Designing a minibinder against a calcineurin-like phosphoesterase

The surface to be covered lay on a calcineurin-like phosphoesterase domain-containing protein from Methylobacteriaceae, where helices, loops and a strand brought oily and charged side chains together. All structures and effects described here came from a computer model, not from measurement, and real binding may differ.

The target sequence: MTHHNNLTPPRGTVWLVADTHFGHAGAIAHTDRPFRDVAEMDRLLIEAWNALVRPGDTVVHLGDFEWGHTPARAAEIFAALKGHKHLIVGNHDRARVTSLPWESVQERLTVHAEGRRIVCDHYPMRAWPGSFRGALHVHGHTHGSLPGTSQSCDVGVDGWGYAPARVTEVIARMAATPEQPEERRRARERHEEADTE

The starting binder, 88 residues long: MLTEKEIREKFAEIAKPQLEEAEKILKEVKEKGDEELLLNAYQTVSQGLLEFAQSKEAKKALKENGLSESEFFGFSIEKQVELHKKFL

Predicted structure:
């Protein structure tokens, strides 16, 4: 098991994805996914991934990869997915997932892509390293229920058409989002209050 | 009762504007000869097709025709694979 703090330079196109929940029947009902059963969900998630990701690309999976399959079936799914894969461990990722041949496995990873620092964690952070210097934050876990900001974004499949999101598209979505991170909003408010004196 | 072929044809009609726009974009970008630009365009149109498949407009059309959302999503992915083979 290889652990990284930073990933630079990533190989090929960089893809971000989270909350695939392969094998997880409960995820279909709880997140209202448009799949009839686990077999259909797994097949369509794999096909969507492989329609976009090339073998030489980098995929950072921000957690909750799989739940409910046998070790053999989980390994089969992993092997079918294209790309050089890195895992950010989520709350459902047990030994059967973390022992798969990921390029790296950690709870947090900083990805350097498109001239940006991107702090990757399964969970949404209210504050992250380098945010005032323009560092971005991407996460999973919230299944599309937590709105993004100009510097943070949920990259789970539920908000990205059940497929990995290209890092350039994730950056573009944040750039188009007017809501600032809480830390930046509070800092601006304090500055504005000081100026009125 | 609709055959599988008839169901696919009906899905293709529902998504026709999106599919035509995707092909137009990919054709135009491919003519520029920039492989990276073509990959970016493919990702953009593919995400647009997946987003359309989940849209209110598509869901309304599916309901009016008695068609399953999961079948429509699956056929949208089939079209993405076809576009990949055709242009990439």
């Amino acid at each position: 098991m290889t652990h990284h703090n930073n990933l630079t330079p990533p190989r090929g196109t960089v893809w971000l994805v989270a909350d695939t929940h392969f094998g997880h029947a409960g995820a279909i009902a709880h997140t209202d996914r448009p799949f009839r059963d686990v077999a259909e969900m797994d097949r369509l998630l794999i096909e969507a991934w492989n329609a976009l990701v090339r073998p030489g690309d980098t995929v950072v999976h921000l957690g909750d990869f799989e739940w409910g399959h046998t070790p053999a079936r989980a390994a089969e799914i992993f092997a079918a997915l294209k790309g050089h894969k890195h895992l950010i461990v989520g709350n459902h990722d047990r030994a059967r997932v973390t022992s798969l041949p990921w390029e790296s496995v950690q709870e947090r990873l900083t990805v350097h892509a498109e001239g940006r620092r991107i702090v990757c964690d399964h969970y949404p952070m209210r504050a992250w390293p380098g945010s005032f210097r323009g560092a971005l934050h991407v996460h999973g876990h919230t299944h599309g229920s937590l709105p993004g900001t100009s510097q943070s974004c949920d990259v789970g499949v539920d908000g990205w058409g059940y497929a990995p999101a290209r890092v350039t598209e994730v950056i573009a979505r944040m750039a188009a989002t007017p809501e600032q991170p809480e830390e930046r909003r509070r800092a601006r408010e304090r500055h504005e209050e000081a100026d009125t004196e | 009762m609709l055959t599988e072929k008839e169901i696919r044809e009906k899905f293709a009609e529902i998504a026709k504007p999106q599919l035509e726009e995707a092909e137009k974009i990919l054709k135009e970008v491919k003519e520029k000869g920039d492989e990276e630009l073509l990959l970016n365009a493919y990702q953009t149109v593919s995400q647009g097709l997946l987003e359309f498949a989940q849209s209110k407009e598509a869901k309304k059309a599916l309901k009016e025709n008695g068609l399953s959302e999961s079948e429509f999503f699956g056929f949208s992915i089939e079209k993405q694979v076809e576009l990949h083979k055709k242009f990439l």

Each round mutated the current lead, the best design so far. At first that was the starting binder, which could not be placed reliably on the target.

Round 1. Glu35 to Ser changed a residue in the binder's second helix that had no established contacts. The variant scored below the current lead. Its placement stayed uncertain, so no contact explained the drop.

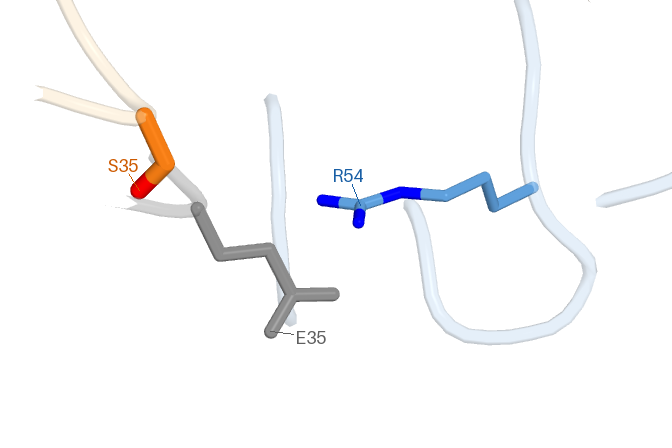
Glu35 to Ser near target Arg54, with the old side chain gray, the new one orange and the target's residues blue. Dashes in these pictures mark polar contacts in a single prediction; the text counts only contacts that most of the models share.

Round 2. In the binder's fourth helix, Gly74 to Ile added bulk at another position without a known partner. This was computed to be unfavorable. Again there was no trustworthy complex to interpret.

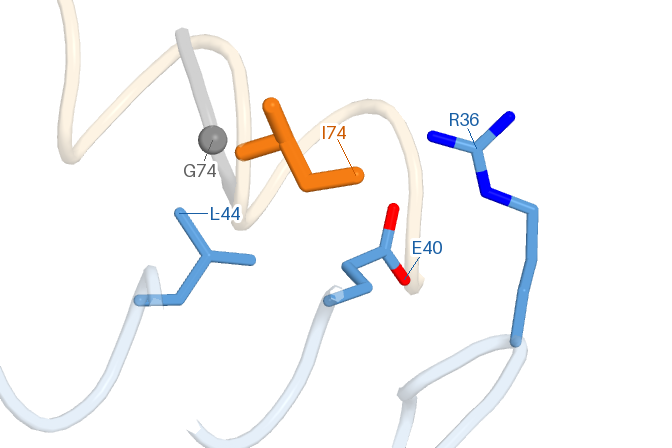
Gly74 to Ile, with target Arg36, Glu40 and Leu44.

Round 3. Tyr42 to Val and Leu50 to Glu came together in the second helix, where contacts were still undefined. The pair was predicted to diminish binding. Docking remained unresolved, and the starting binder stayed in front.

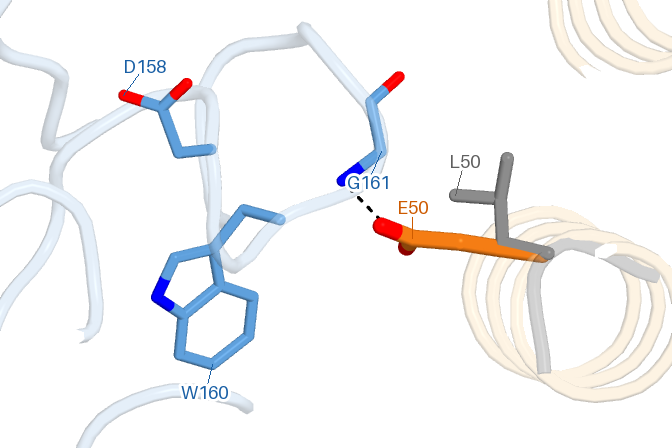
Leu50 to Glu near target Asp158, Trp160 and Gly161, with the old binder laid onto the new pose.

Round 4. Gln47 to Arg and Ser70 to His altered both helices, neither old residue having an assignable partner. The result was a better predicted binder and became the current lead. A defined complex emerged, in which binder Arg47 formed a salt bridge with target Glu169 and hydrogen-bonded to the backbone of Trp160 and Pro164. Binder His70 hydrogen-bonded to target Arg36 and rested against Glu40. Either mutation, or both, may have anchored the binder.

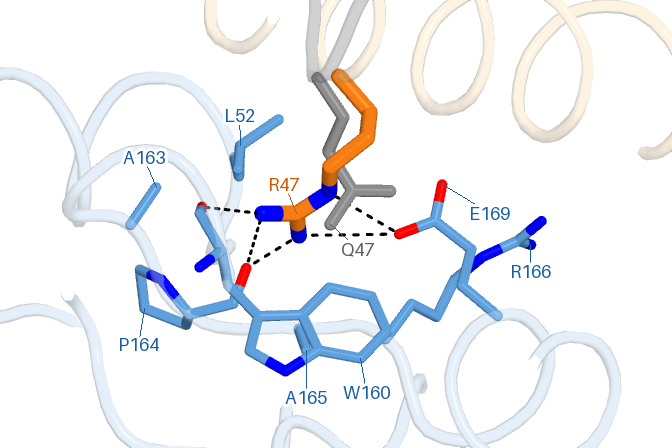
Gln47 to Arg among target Trp160, Pro164, Ala165 and Glu169.

Round 5. Arg47 to Asp and His70 to Ser replaced the side chains making those very contacts. The variant scored far below the current lead. It lost its defined placement, plausibly in part because aspartate would repel target Glu169 and could not donate hydrogen bonds to backbone carbonyls.

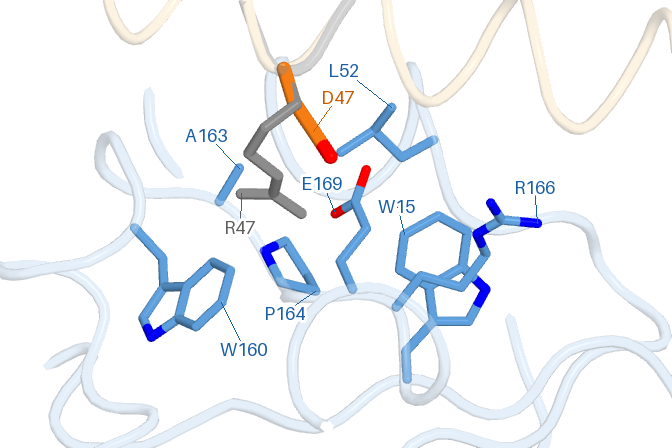
Arg47 to Asp near target Trp160, Pro164 and Glu169, with the variant laid onto the earlier design's pose.

Round 6. Next came Gln43 to Leu and Leu50 to Phe. The glutamine had lain against target Trp15 and Arg166, while Leu50 only grazed target Gly161 and Ala163. Together the mutations were predicted to strengthen binding, and both were kept. The binder shifted, its Leu43 additionally reaching target Leu52 and Glu169, and its Phe50 settling on target Gly161 and Tyr162. Better nonpolar packing probably helped, though neither mutation was tested alone.

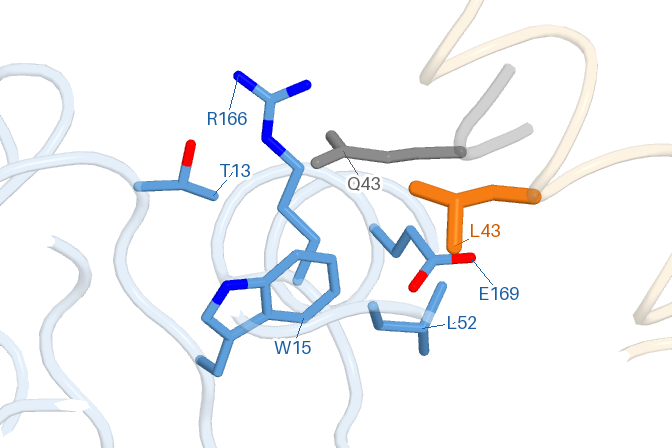
Gln43 to Leu amid target Trp15, Leu52, Arg166 and Glu169.

Round 7. Leu43 to His and Arg47 to Met changed the residues facing target Trp15 and Glu169. This made a much poorer predicted binder, with no dependable docking. Histidine may have been too polar for the oily patch, and methionine offered neither arginine's charge nor its hydrogen bonds.

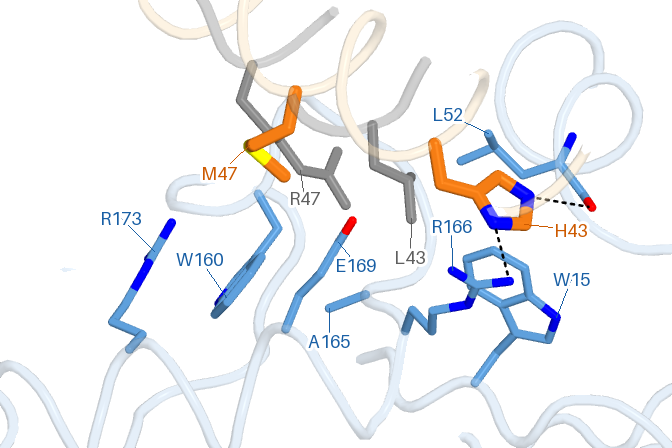
Leu43 to His and Arg47 to Met, with target Trp15, Leu52, Trp160 and Glu169.

Round 8. His70 to Ser, alone this time, removed a ring that by now leaned on target Pro34 and hydrogen-bonded to the backbone of Arg33. The mutation was predicted to weaken binding. Serine found target Phe35 and Glu40 instead, and binder Glu78 lost its salt bridge with target Arg43. Histidine apparently fitted this loop better.

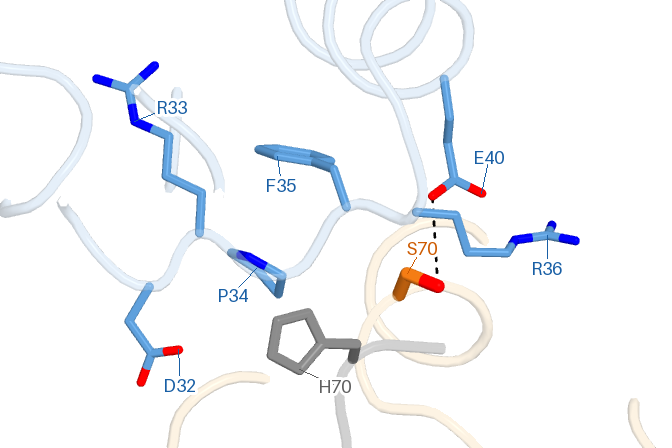
His70 to Ser beside target Arg33, Pro34, Phe35 and Glu40.

Round 9. Glu4 to Gln and Glu36 to Gln neutralized two binder acids, the first just brushing target Arg36, the second salt-bridged to target Arg166. The change was computed to be strongly unfavorable. No reliable complex remained, and the lost charge pair with Arg166 seemed the likelier cause.

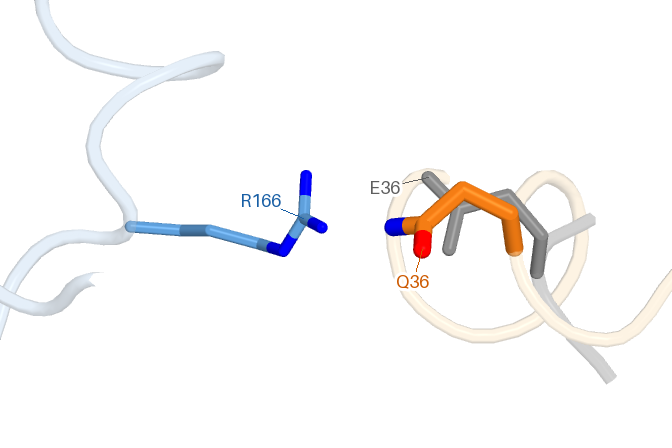
Glu36 to Gln opposite target Arg166.

Round 10. Glu36 to Leu and Phe50 to His replaced the partner of target Arg166 and the ring lying on target Gly161 and Tyr162. The design scored far below the current lead and could not be positioned with confidence. Losing the acid, making the ring more polar, or both could have been responsible.

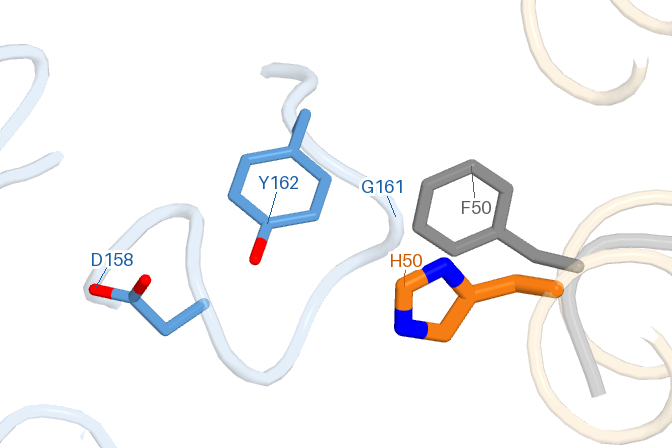
Phe50 to His near target Asp158, Gly161 and Tyr162.

Round 11. Arg47 to Tyr accompanied Phe50 to His, changing residues that held target Glu169 and the loop around Gly161. Binding was predicted to weaken sharply. The tyrosine only skimmed target Trp160 and nearby loop residues, and the histidine hardly reached Gly161, suggesting that neither ring reproduced the earlier fit.

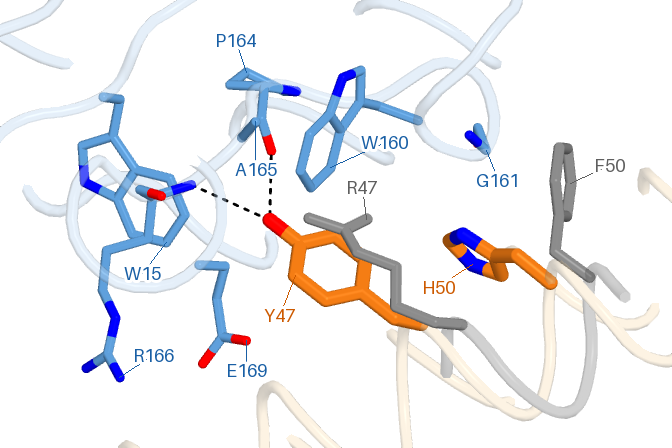
Arg47 to Tyr and Phe50 to His, with target Trp160, Gly161, Pro164 and Glu169.

Round 12. His84 to Arg, near the end of the fourth helix, replaced a residue that touched target Ala51 and hydrogen-bonded to its backbone. This was predicted to boost binding greatly, and the variant became the current lead. The arginine formed a salt bridge with target Glu47 and lay along Ala48 and Ala51. Its reach and charge apparently outweighed losses elsewhere, including the bridge from binder Glu78 to target Arg43.

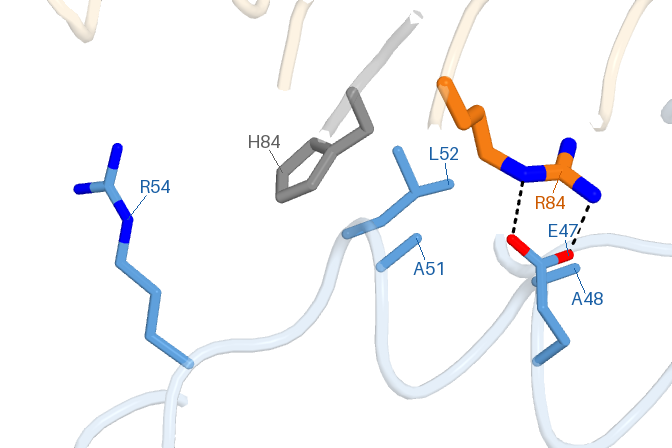
His84 to Arg alongside target Glu47, Ala48 and Ala51.

Round 13. Leu39 to Glu and Tyr42 to Phe altered residues resting on target Trp15 and Leu52, respectively. A far poorer predicted binder resulted. The glutamate found no lasting partner, the phenylalanine made only glancing contact, and the binder moved, separating its Glu36 from target Arg166. A charge probably suited the tryptophan poorly, though the missing tyrosine hydroxyl may also have mattered.

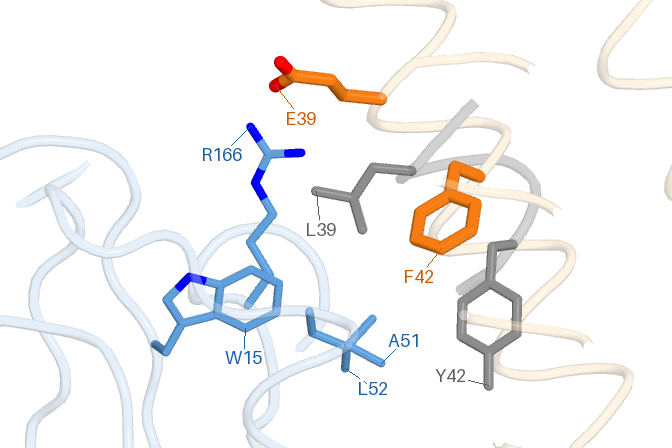
Leu39 to Glu and Tyr42 to Phe, with target Trp15, Ala51, Leu52 and Arg166.

Round 14. Arg47 to His changed only the residue linking target Glu169 with the backbone of Trp160 and Pro164. It was computed to be highly unfavorable. Histidine merely brushed target Arg173, and binder Arg84 lost its bridge to target Glu47. The shorter, mostly neutral side chain presumably could not hold the interface in register.

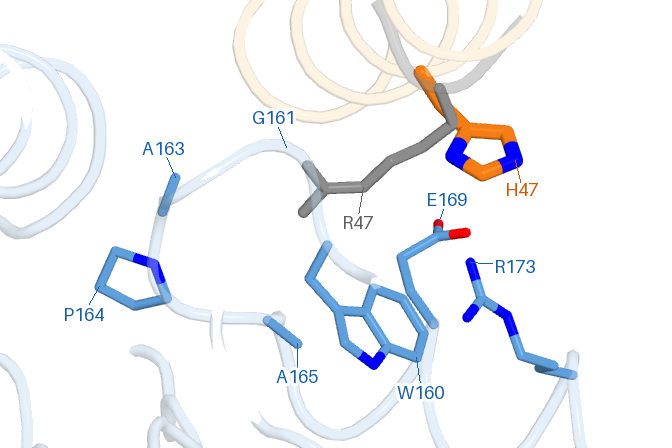
Arg47 to His among target Trp160, Pro164, Glu169 and Arg173.

Round 15. Asn40 to Asp was paired with Gly74 to Ala. The asparagine had hydrogen-bonded to target Arg166, and the glycine had scarcely met target Pro34. The mutations were predicted to diminish binding substantially. Although aspartate gained a salt bridge with Arg166, the binder shifted and its Arg84 lost target Glu47 and Ala48. The alanine made only faint contacts, and which mutation drove the movement was unclear.

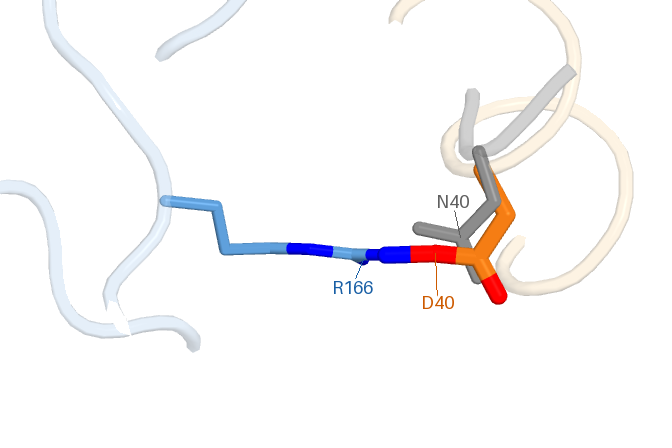
Asn40 to Asp next to target Arg166.

Round 16. Glu51 to Gln and Phe73 to Met changed a residue in slight contact with target Arg173 and a ring touching target Pro34 and Tyr162. This variant scored far below the current lead. Glutamine had no stable partner, and methionine kept only Pro34. The shifted binder gained salt bridges elsewhere but lost the one from its Arg84 to target Glu47, perhaps because the ring had helped set its orientation.

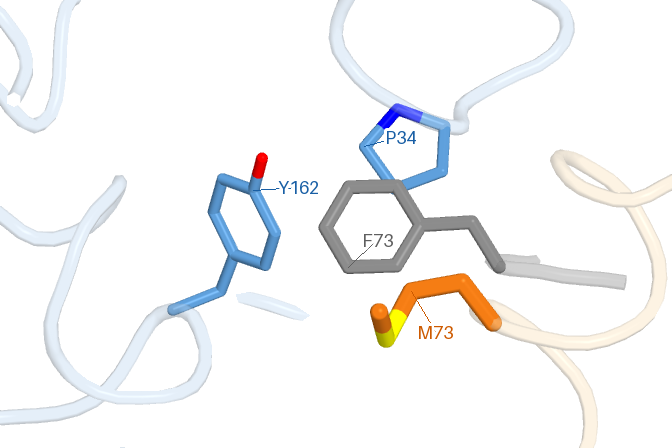
Phe73 to Met with target Pro34 and Tyr162.

The best design was therefore the one from round 12, carrying Gln43 to Leu, Gln47 to Arg, Leu50 to Phe, Ser70 to His and His84 to Arg. It was a far better predicted binder than the start, with a confidently modelled interface.

Its sequence: MLTEKEIREKFAEIAKPQLEEAEKILKEVKEKGDEELLLNAYLTVSRGLFEFAQSKEAKKALKENGLSEHEFFGFSIEKQVELRKKFL

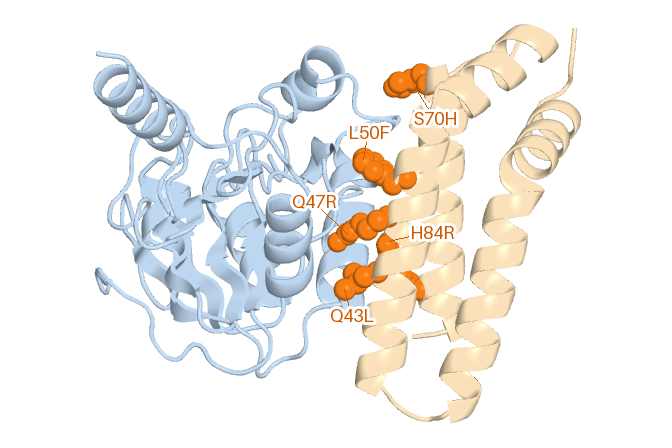
The final complex, with the target pale blue, the binder pale orange and side chains that differ from the start as orange spheres.

So what did this target want? The predictions favored an arginine on each contacting helix: binder Arg47 for target Glu169 and the neighboring loop backbone, and binder Arg84 for target Glu47. Single mutations supported both, as well as binder His70 against the target's Asp32 to Pro34 loop.

Paired mutations gave less direct support to the rest. The predictions favored leucines at binder positions 39 and 43 over target Trp15, tyrosine at 42 against target Leu52, and phenylalanines at 50 and 73 against the loops bearing target Gly161, Tyr162 and Pro34. Target Arg166 was best met by an acid at binder position 36 and a neutral amide at 40.

The changes to avoid, on these predictions, were replacing either arginine with histidine, trying other substitutes at position 47, and putting polar groups on the oily contacts. Even a new salt bridge did not pay when the binder shifted and gave up its existing anchors.